Mutations in a minibinder against a bacterial tyrosine phosphatase domain protein

The starting design is a helical minibinder of 63 residues that rests its first and third helices against the target, a bacterial tyrosine specific protein phosphatases domain-containing protein.

Target sequence: MRQPKWVKKGLLARSNRPGYPDRDVSLETVDEWIDRVKEMGIKSIICLLTDEQLEYYAGVPGGLIERYRQRGLTVKHIPITDPAHDPQGWRELEESLDLIYRAFECLPKPVLVHCSAGIDRTGEAIRYIMERSGVKPPRNTKGR

Starting design: QRYYPFSKFSPSEARSFFKLLARRARLSEEELRRAFEKKGLSIEGLDLELGQYIYENPRRVFQ

Computed backbone of the complex, before any changes:
């Protein structure tokens, strides 16, 4: 499970979505995830979920993005089709990298990036941010 | 549950996949193209299953 964790402490974090892999996620589960994120000191979220994936949070009044904002987080929503499910996701991901980087530049730090599983879309976004910002990732011989 | 009967990447999808894979593997696009040729792989032959396998196993393409 890809819980919220630092890529660069105090600056950039990554995670899977709240309640992954459940597709009917409760407000309680979302709020517990937000509590952890806020305890880390995260100020902003870049959310890469599609509108279809946001429907997993129909049980959250106002939906996931609005709940983030109600809880005091700044949110940029950049929906990207999941490339594991549709090859269009590769094109959307590549085309969105500059927008993701600009969001990272402008958002209050620290910033957390998440998609669904926290692997493909988030992994590429994190690599691009690190490359463009000149921030070296933590030394790690494996594990991505 | 939707099913997409076509499985092949369009040219633009394959190009974007190729660029992202090159960045992930830390190869130039020319080096990656040679790695594809060495493995008998073709950008024009990519589909969802093959693309996912290659992306998850970049060392096989790199080596």
């Amino acid at each position: 499970m890809r819980q919220p964790k630092w890529v660069k402490k105090g600056l950039l974090a990554r995670s899977n979505r709240p309640g992954y892999p459940d597709r009917d996620v409760s407000l309680e589960t979302v709020d517990e995830w937000i509590d952890r994120v806020k305890e880390m000191g995260i100020k902003s979220i870049i959310c890469l979920l599609t509108d279809e994936q946001l429907e997993y949070y129909a049980g959250v009044p106002g939906g996931l993005i609005e709940r983030y904002r109600q809880r005091g987080l700044t949110v940029k929503h950049i929906p990207i089709t999941d490339p594991a499910h549709d090859p269009q996701g590769w094109r959307e991901l590549e085309e969105s990298l500059d927008l993701i980087y600009r969001a990272f530049e402008c958002l209050p730090k620290p910033v957390l990036v998440h998609c669904s599983a926290g692997i493909d879309r988030t992994g590429e976004a994190i690599r691009y941010i690190m490359e463009r910002s000149g921030v070296k990732p933590p030394r790690n011989t494996k594990g991505r | 549950q939707r099913y997409y009967p076509f499985s092949k990447f369009s040219p633009s999808e394959a190009r974007s996949f190729f660029k992202l894979l090159a960045r992930r593997a830390r190869l130039s696009e020319e080096e990656l193209r040679r790695a594809f040729e060495k493995k008998g792989l073709s950008i024009e032959g990519l589909d969802l299953e093959l693309g996912q396998y290659i992306y998850e196993n970049p060392r096989r393409v790199f080596q």

Every statement about binding here rests on a computed assessment of a modelled structure, with nothing measured.

Binder residues F9, F17, L20 and Y55 gather around the target's W90. Along helix 1, E13 and S16 hydrogen-bond to the target's Q88 backbone and E94, respectively, and R23 forms salt bridges with its E124 and E131. From helix 3, L48 lies along target residues A84 to P87, while Q52 hydrogen-bonds to target D120, and Y55 to target E124 and R127. Each mutant is made from, and compared with, the best design so far, called the template.

1. With L20K and R24E, predicted binding is far weaker. In the template, L20 nestles among target W90, L93, E94 and E124, and R24 sits near the like-charged target R127. The mutant cannot be placed reliably. Burying a lysine's charge may cost more than relieving the repulsion gains, but the two mutations are not separated.

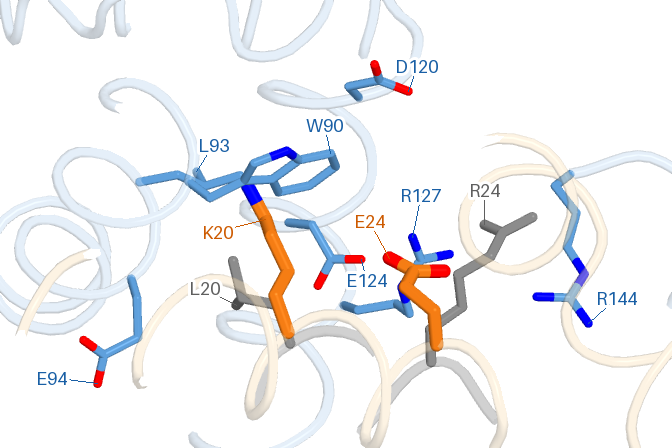
L20K and R24E laid onto the template's pose near target W90, L93, E94, E124 and R127, with old side chains gray, new ones orange and target residues blue. Here and below, any dashes link polar atoms that lie close in one sampled model; the text counts only contacts that most of the models share.

2. F6N improves predicted binding, and this mutant becomes the template. Neither the phenylalanine nor the smaller, polar asparagine keeps up any contact with the target from this binder loop, so the contacts do not explain the gain.

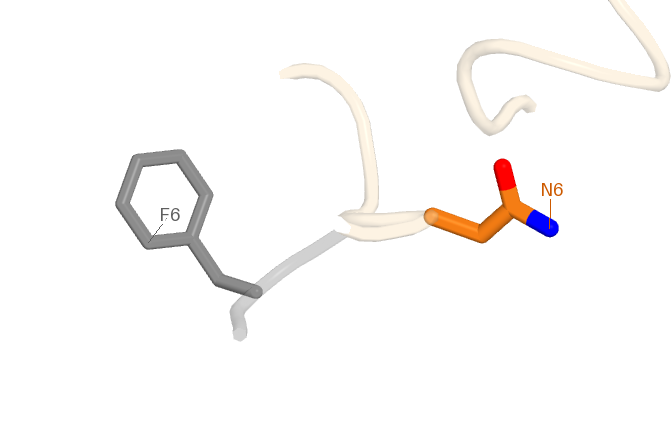
F6N, with the old binder laid onto the new pose and no target residue near enough to draw.

3. R26N with Y55H greatly reduces predicted binding. Loop residue R26 lies near a like charge, target R144, while Y55 leans on target W90 and hydrogen-bonds to E124 and R127. No dependable pose emerges for the mutant. Histidine may be too short to span the tyrosine's partners, although R26N could contribute.

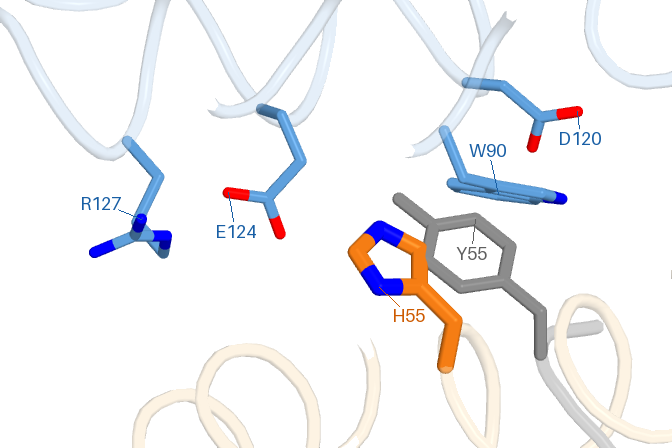
Y55H beside target W90, D120, E124 and R127.

4. Q52W alone makes predicted binding much weaker. The helix 3 glutamine touches target A84 in the template, whereas the mutant docks differently, with its tryptophan against target K76, I78 and L99. The shift suggests that the original site has no room for so large a ring.

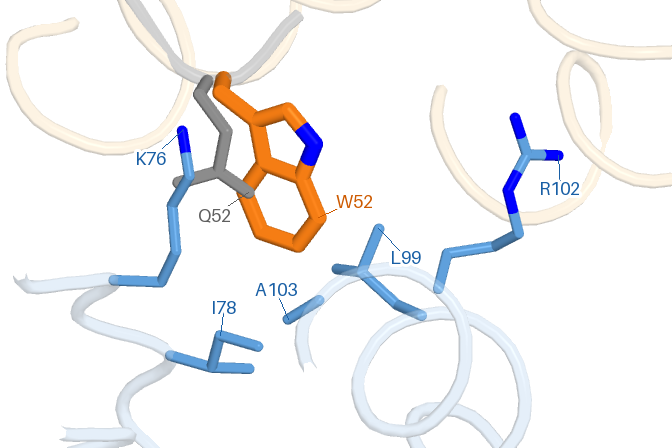
Q52W, with the old binder laid onto the new pose, near target K76, I78 and L99.

5. For F17Y with L20T, predicted binding is sharply reduced. Both original helix 1 residues press against target W90, and the mutant's placement is uncertain. Each mutation adds a hydroxyl to a hydrophobic contact, and threonine is also shorter than leucine, so either could loosen the fit.

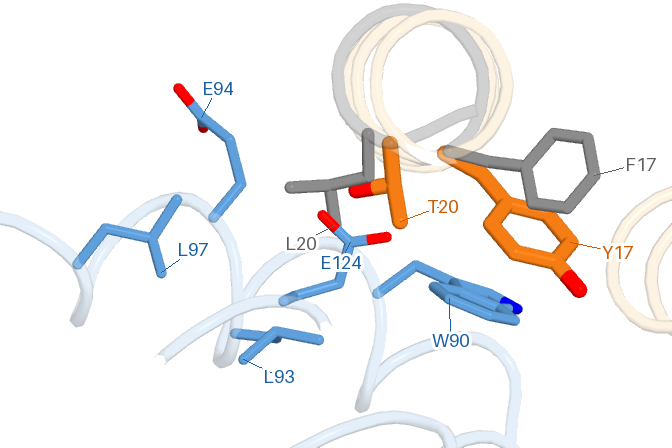
F17Y and L20T laid onto the template's pose near target W90, L93, E94 and E124.

6. R33K and E56R together give stronger predicted binding, and both are carried forward. Position 33, in helix 2, stays off the target. In helix 3, E56 has no lasting contact, but R56 lies against target I119 and forms a salt bridge with D120, making this charge reversal the likelier cause. Elsewhere, binder S12 gains a hydrogen bond and E13 a salt bridge to target R91, while Y55 loses its packing against target E124.

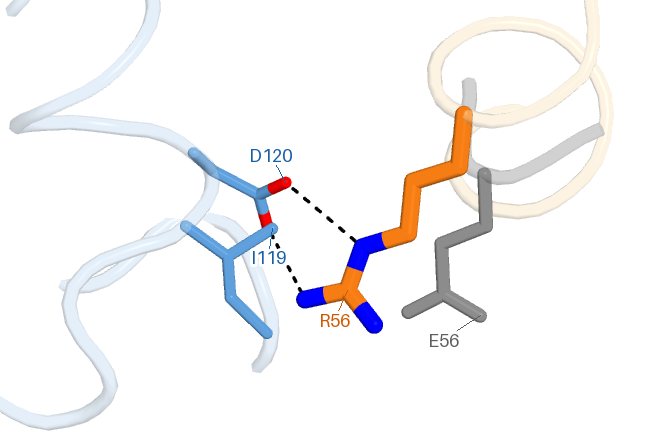
E56R beside target I119 and D120.

7. Combining Y3F, R23P and L48W leaves predicted binding far weaker. Binder loop position 3 loses its contact with target H85. P23 touches target R127 but gives up the arginine's salt bridges to E124 and E131, and proline may also distort helix 1. W48 stays on the target stretch that leucine covers, adding a hydrogen bond to the P83 backbone. The binder's links from S12 and E13 to target R91 also disappear, and no single mutation can be blamed.

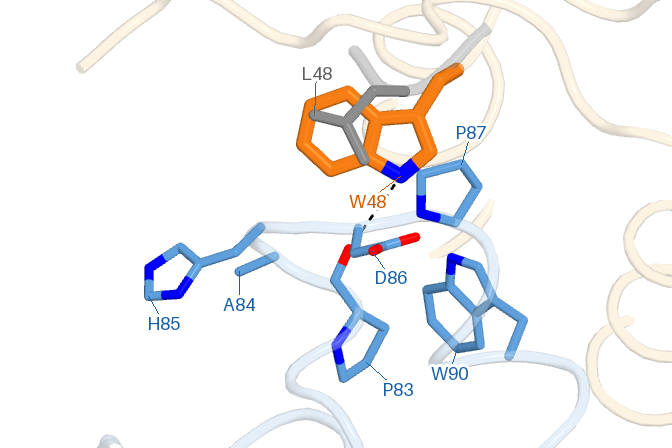
L48W beside target residues P83 to P87 and W90.

8. The mutant carrying E13F, L20F and R26G shows greatly reduced predicted binding. It has no trustworthy pose. Phenylalanine cannot reproduce E13's bonds to the target's Q88 backbone and R91, and may crowd the space L20 fills beside target W90. Loop residue R26 only grazes target P137, so the helix 1 mutations seem the likelier causes.

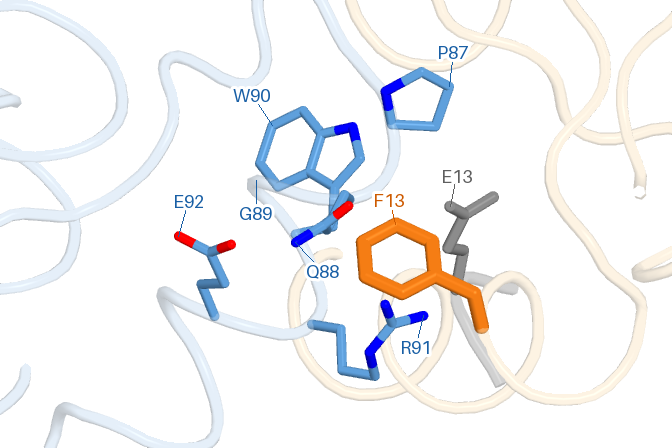
E13F laid onto the template's pose near target P87, Q88, W90 and R91.

9. With Y3T, R24Q and Y55M, predicted binding is much weaker. In the template, Y3 touches target H85 and R24 rests on target R127; the mutant's contacts cannot be assigned. Methionine lacks the ring and hydroxyl with which Y55 joins target W90 to E124 and R127. This echoes mutant 3, though neither isolates position 55.

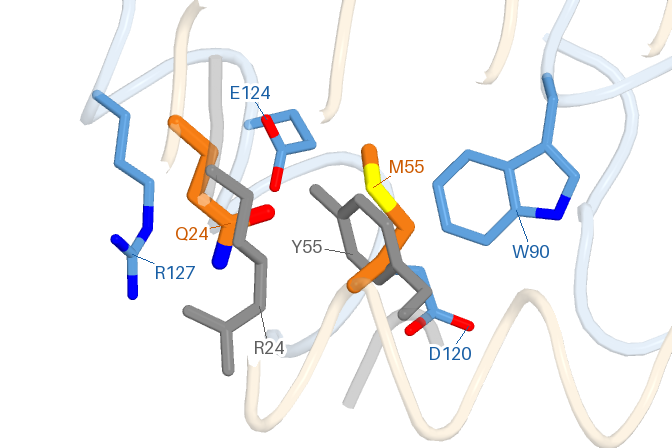
Y55M and R24Q beside target W90, D120, E124 and R127.

10. R23I, R24N and R56K leave predicted binding essentially unchanged, and the template is retained. I23 rests on target R127 in place of the arginine's salt bridges, N24 brushes target E124 and removes a like charge near R127, and K56 keeps the salt bridge to target D120. Binder L48 loses contact with target A84, and Y55 its hydrogen bond to target R127. The R23 salt bridges thus appear dispensable in this combination, perhaps offset by reduced repulsion.

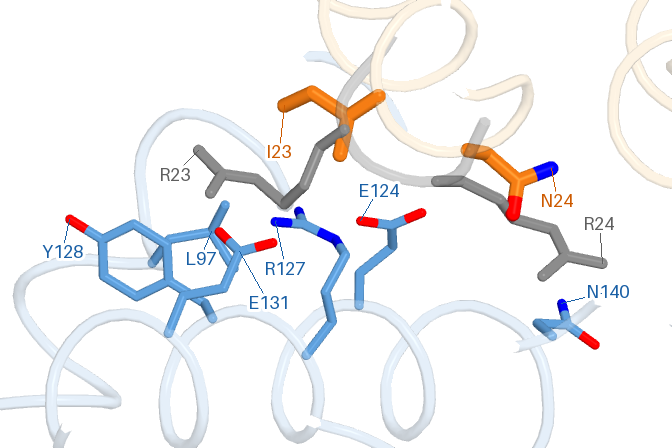
R23I and R24N near target E124, R127, Y128 and E131.

11. After K38R, predicted binding is about the same, and the mutation is not kept. This helix 2 position retains its positive charge, and neither side chain engages the target consistently.

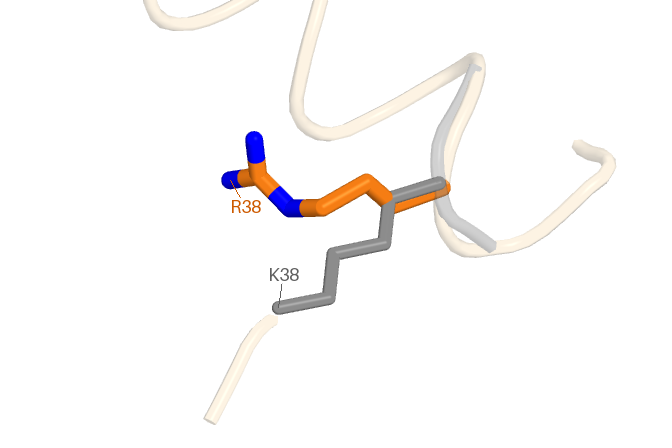
K38R, with no target residue close enough to show.

12. L48E paired with R56W weakens predicted binding severely. The model settles on no reliable arrangement. Glutamate would put a negative charge where leucine covers target A84 to P87, including the acidic D86, and tryptophan cannot replace the salt bridge from R56 to target D120. Either could account for the loss.

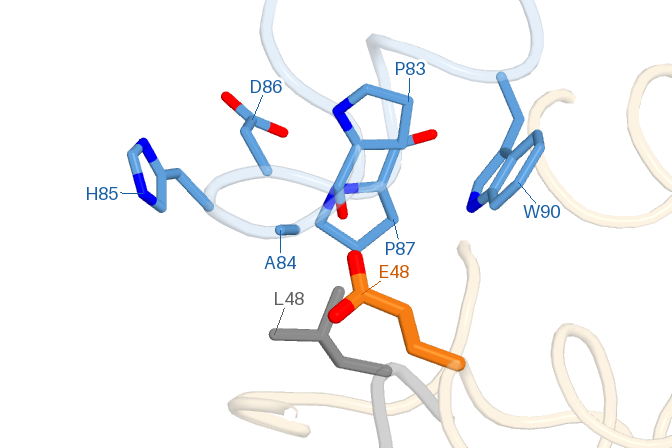
L48E beside target residues P83 to P87 and W90.

13. S16H, F17Y and R24Q, all in helix 1, give far weaker predicted binding. The mutant's position on the target is unresolved. Histidine may be too bulky where the small S16 fits against target R91 and hydrogen-bonds to E94. F17Y, by target W90, and R24Q, by target R127, each appear in an earlier weakened mutant, but never alone.

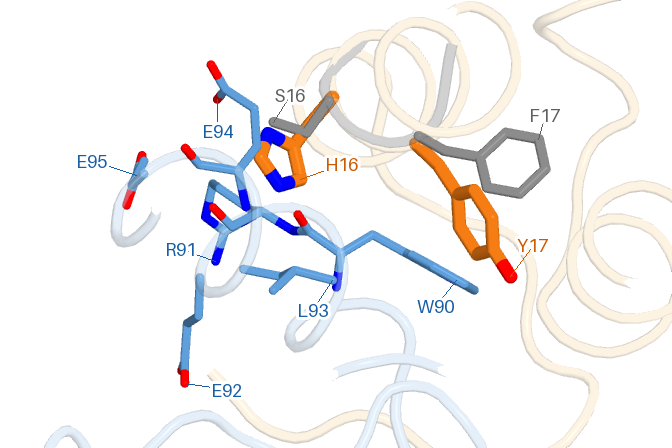
S16H and F17Y laid onto the template's pose near target W90, R91 and E94.

14. R23Y by itself greatly reduces predicted binding. Arginine pairs with target E124 and E131 and lies against Y128, whereas the tyrosine mutant has no convincing fit. Because isoleucine is tolerated here in mutant 10, lost charge may be only part of the reason: the rigid ring may fit poorly, or the accompanying mutations there may compensate.

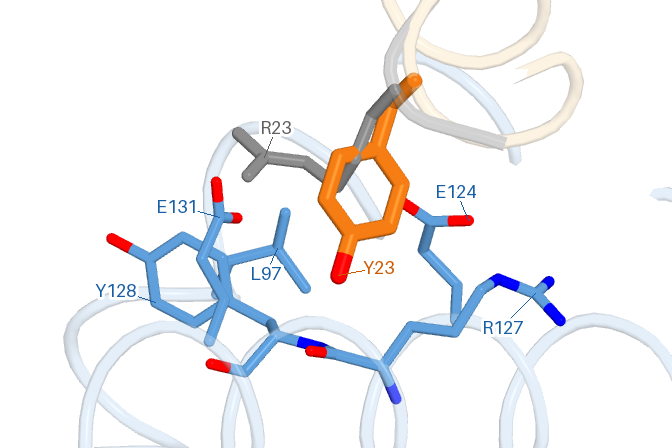
R23Y laid onto the template's pose near target E124, R127, Y128 and E131.

15. With F17P, predicted binding is much weaker. The phenylalanine ring that meets target W90 is gone, and the binder no longer docks reliably. Proline also lacks the backbone amide hydrogen that a helix uses, so the loss may reflect damage to helix 1 as well as the missing contact.

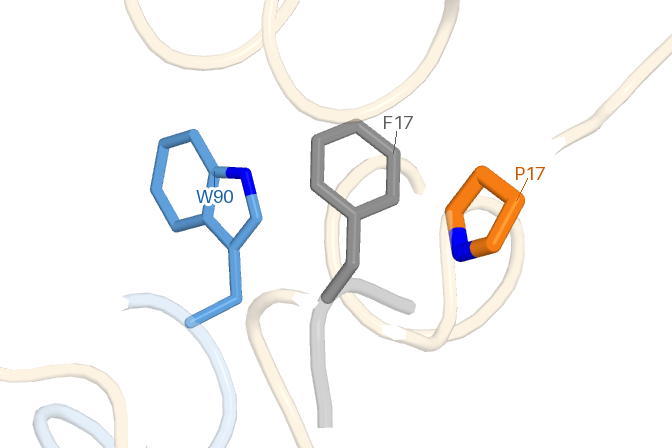
F17P laid onto the template's pose beside target W90.

16. Y3E, E13W and R56H reduce predicted binding by a wide margin. Position 3 lets go of target H85, and H56 offers target D120 a hydrogen bond instead of a salt bridge. W13 exchanges the glutamate's bonds to target Q88 and R91 for contact with P87 and W90, just as binder F9 loses both of those partners and L48 loses P87. The tryptophan may therefore displace existing packing, although the other mutations could share responsibility.

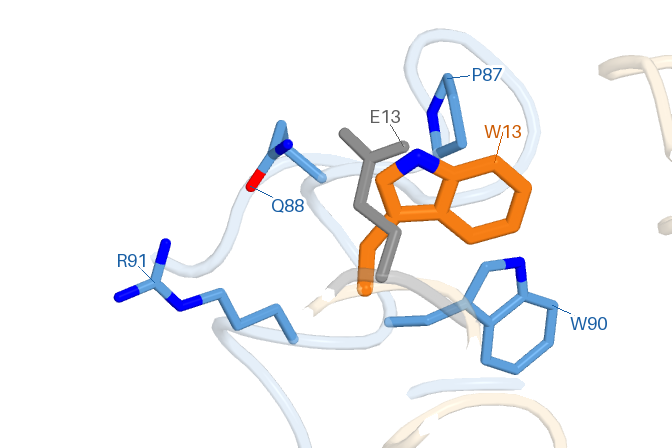
E13W beside target P87, Q88, W90 and R91.

17. With K8P, L50E and G51A, predicted binding is improved, and this mutant becomes the template. Loop residue P8 just brushes target P87, where K8 has no stable contact, and helix 3 positions 50 and 51 have none before or after. Binder Y3 loses target H85, and L48 loses target A84 and D86, so the contacts offer little explanation. Proline may stiffen the loop and alanine stabilize the helix, but neither is tested alone.

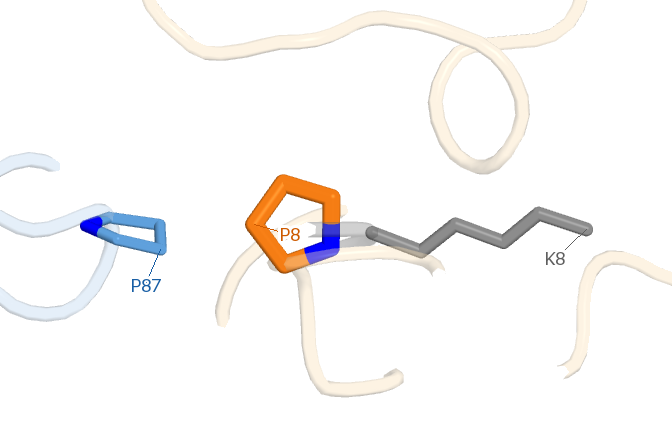
K8P beside target P87.

Mutant 17 is the best design overall. It carries F6N, K8P, R33K, L50E, G51A and E56R, its interface is modelled with confidence, and its predicted binding is far stronger than that of the starting design.

Final design: QRYYPNSPFSPSEARSFFKLLARRARLSEEELKRAFEKKGLSIEGLDLEEAQYIYRNPRRVFQ

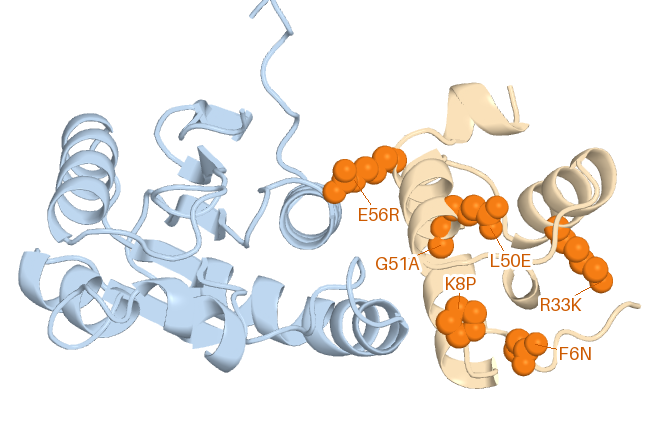
The final complex, with the target pale blue, the binder pale orange and side chains that differ from the start as orange spheres.

The predictions favor a binder that surrounds target W90 with hydrophobic side chains, here F9, F17 and L20, and sets a leucine at position 48 against target H85 and P87. Tyrosine suits position 55, offering a ring to target W90 and hydrogen bonds to E124 and R127. Around this core they favor polar partners: glutamate at 13 for the target's Q88 backbone, a small serine at 16 for its E94, and glutamine at 52 plus arginine or lysine at 56 for its D120. Arginine at 23 matches target E124 and E131, although isoleucine is tolerated in one combination.

The predictions most clearly disfavor proline at binder position 17, tyrosine at 23 and tryptophan at 52, each tested alone. Combined mutants also argue, less directly, against polar or charged residues at 17, 20 and 48, larger rings at 13, 16, 20 and 48, replacing Y55, and removing the positive charge at 56. The favored designs keep the core side chains intact, add a complementary charge at the edge, and otherwise change at positions with little or no target contact.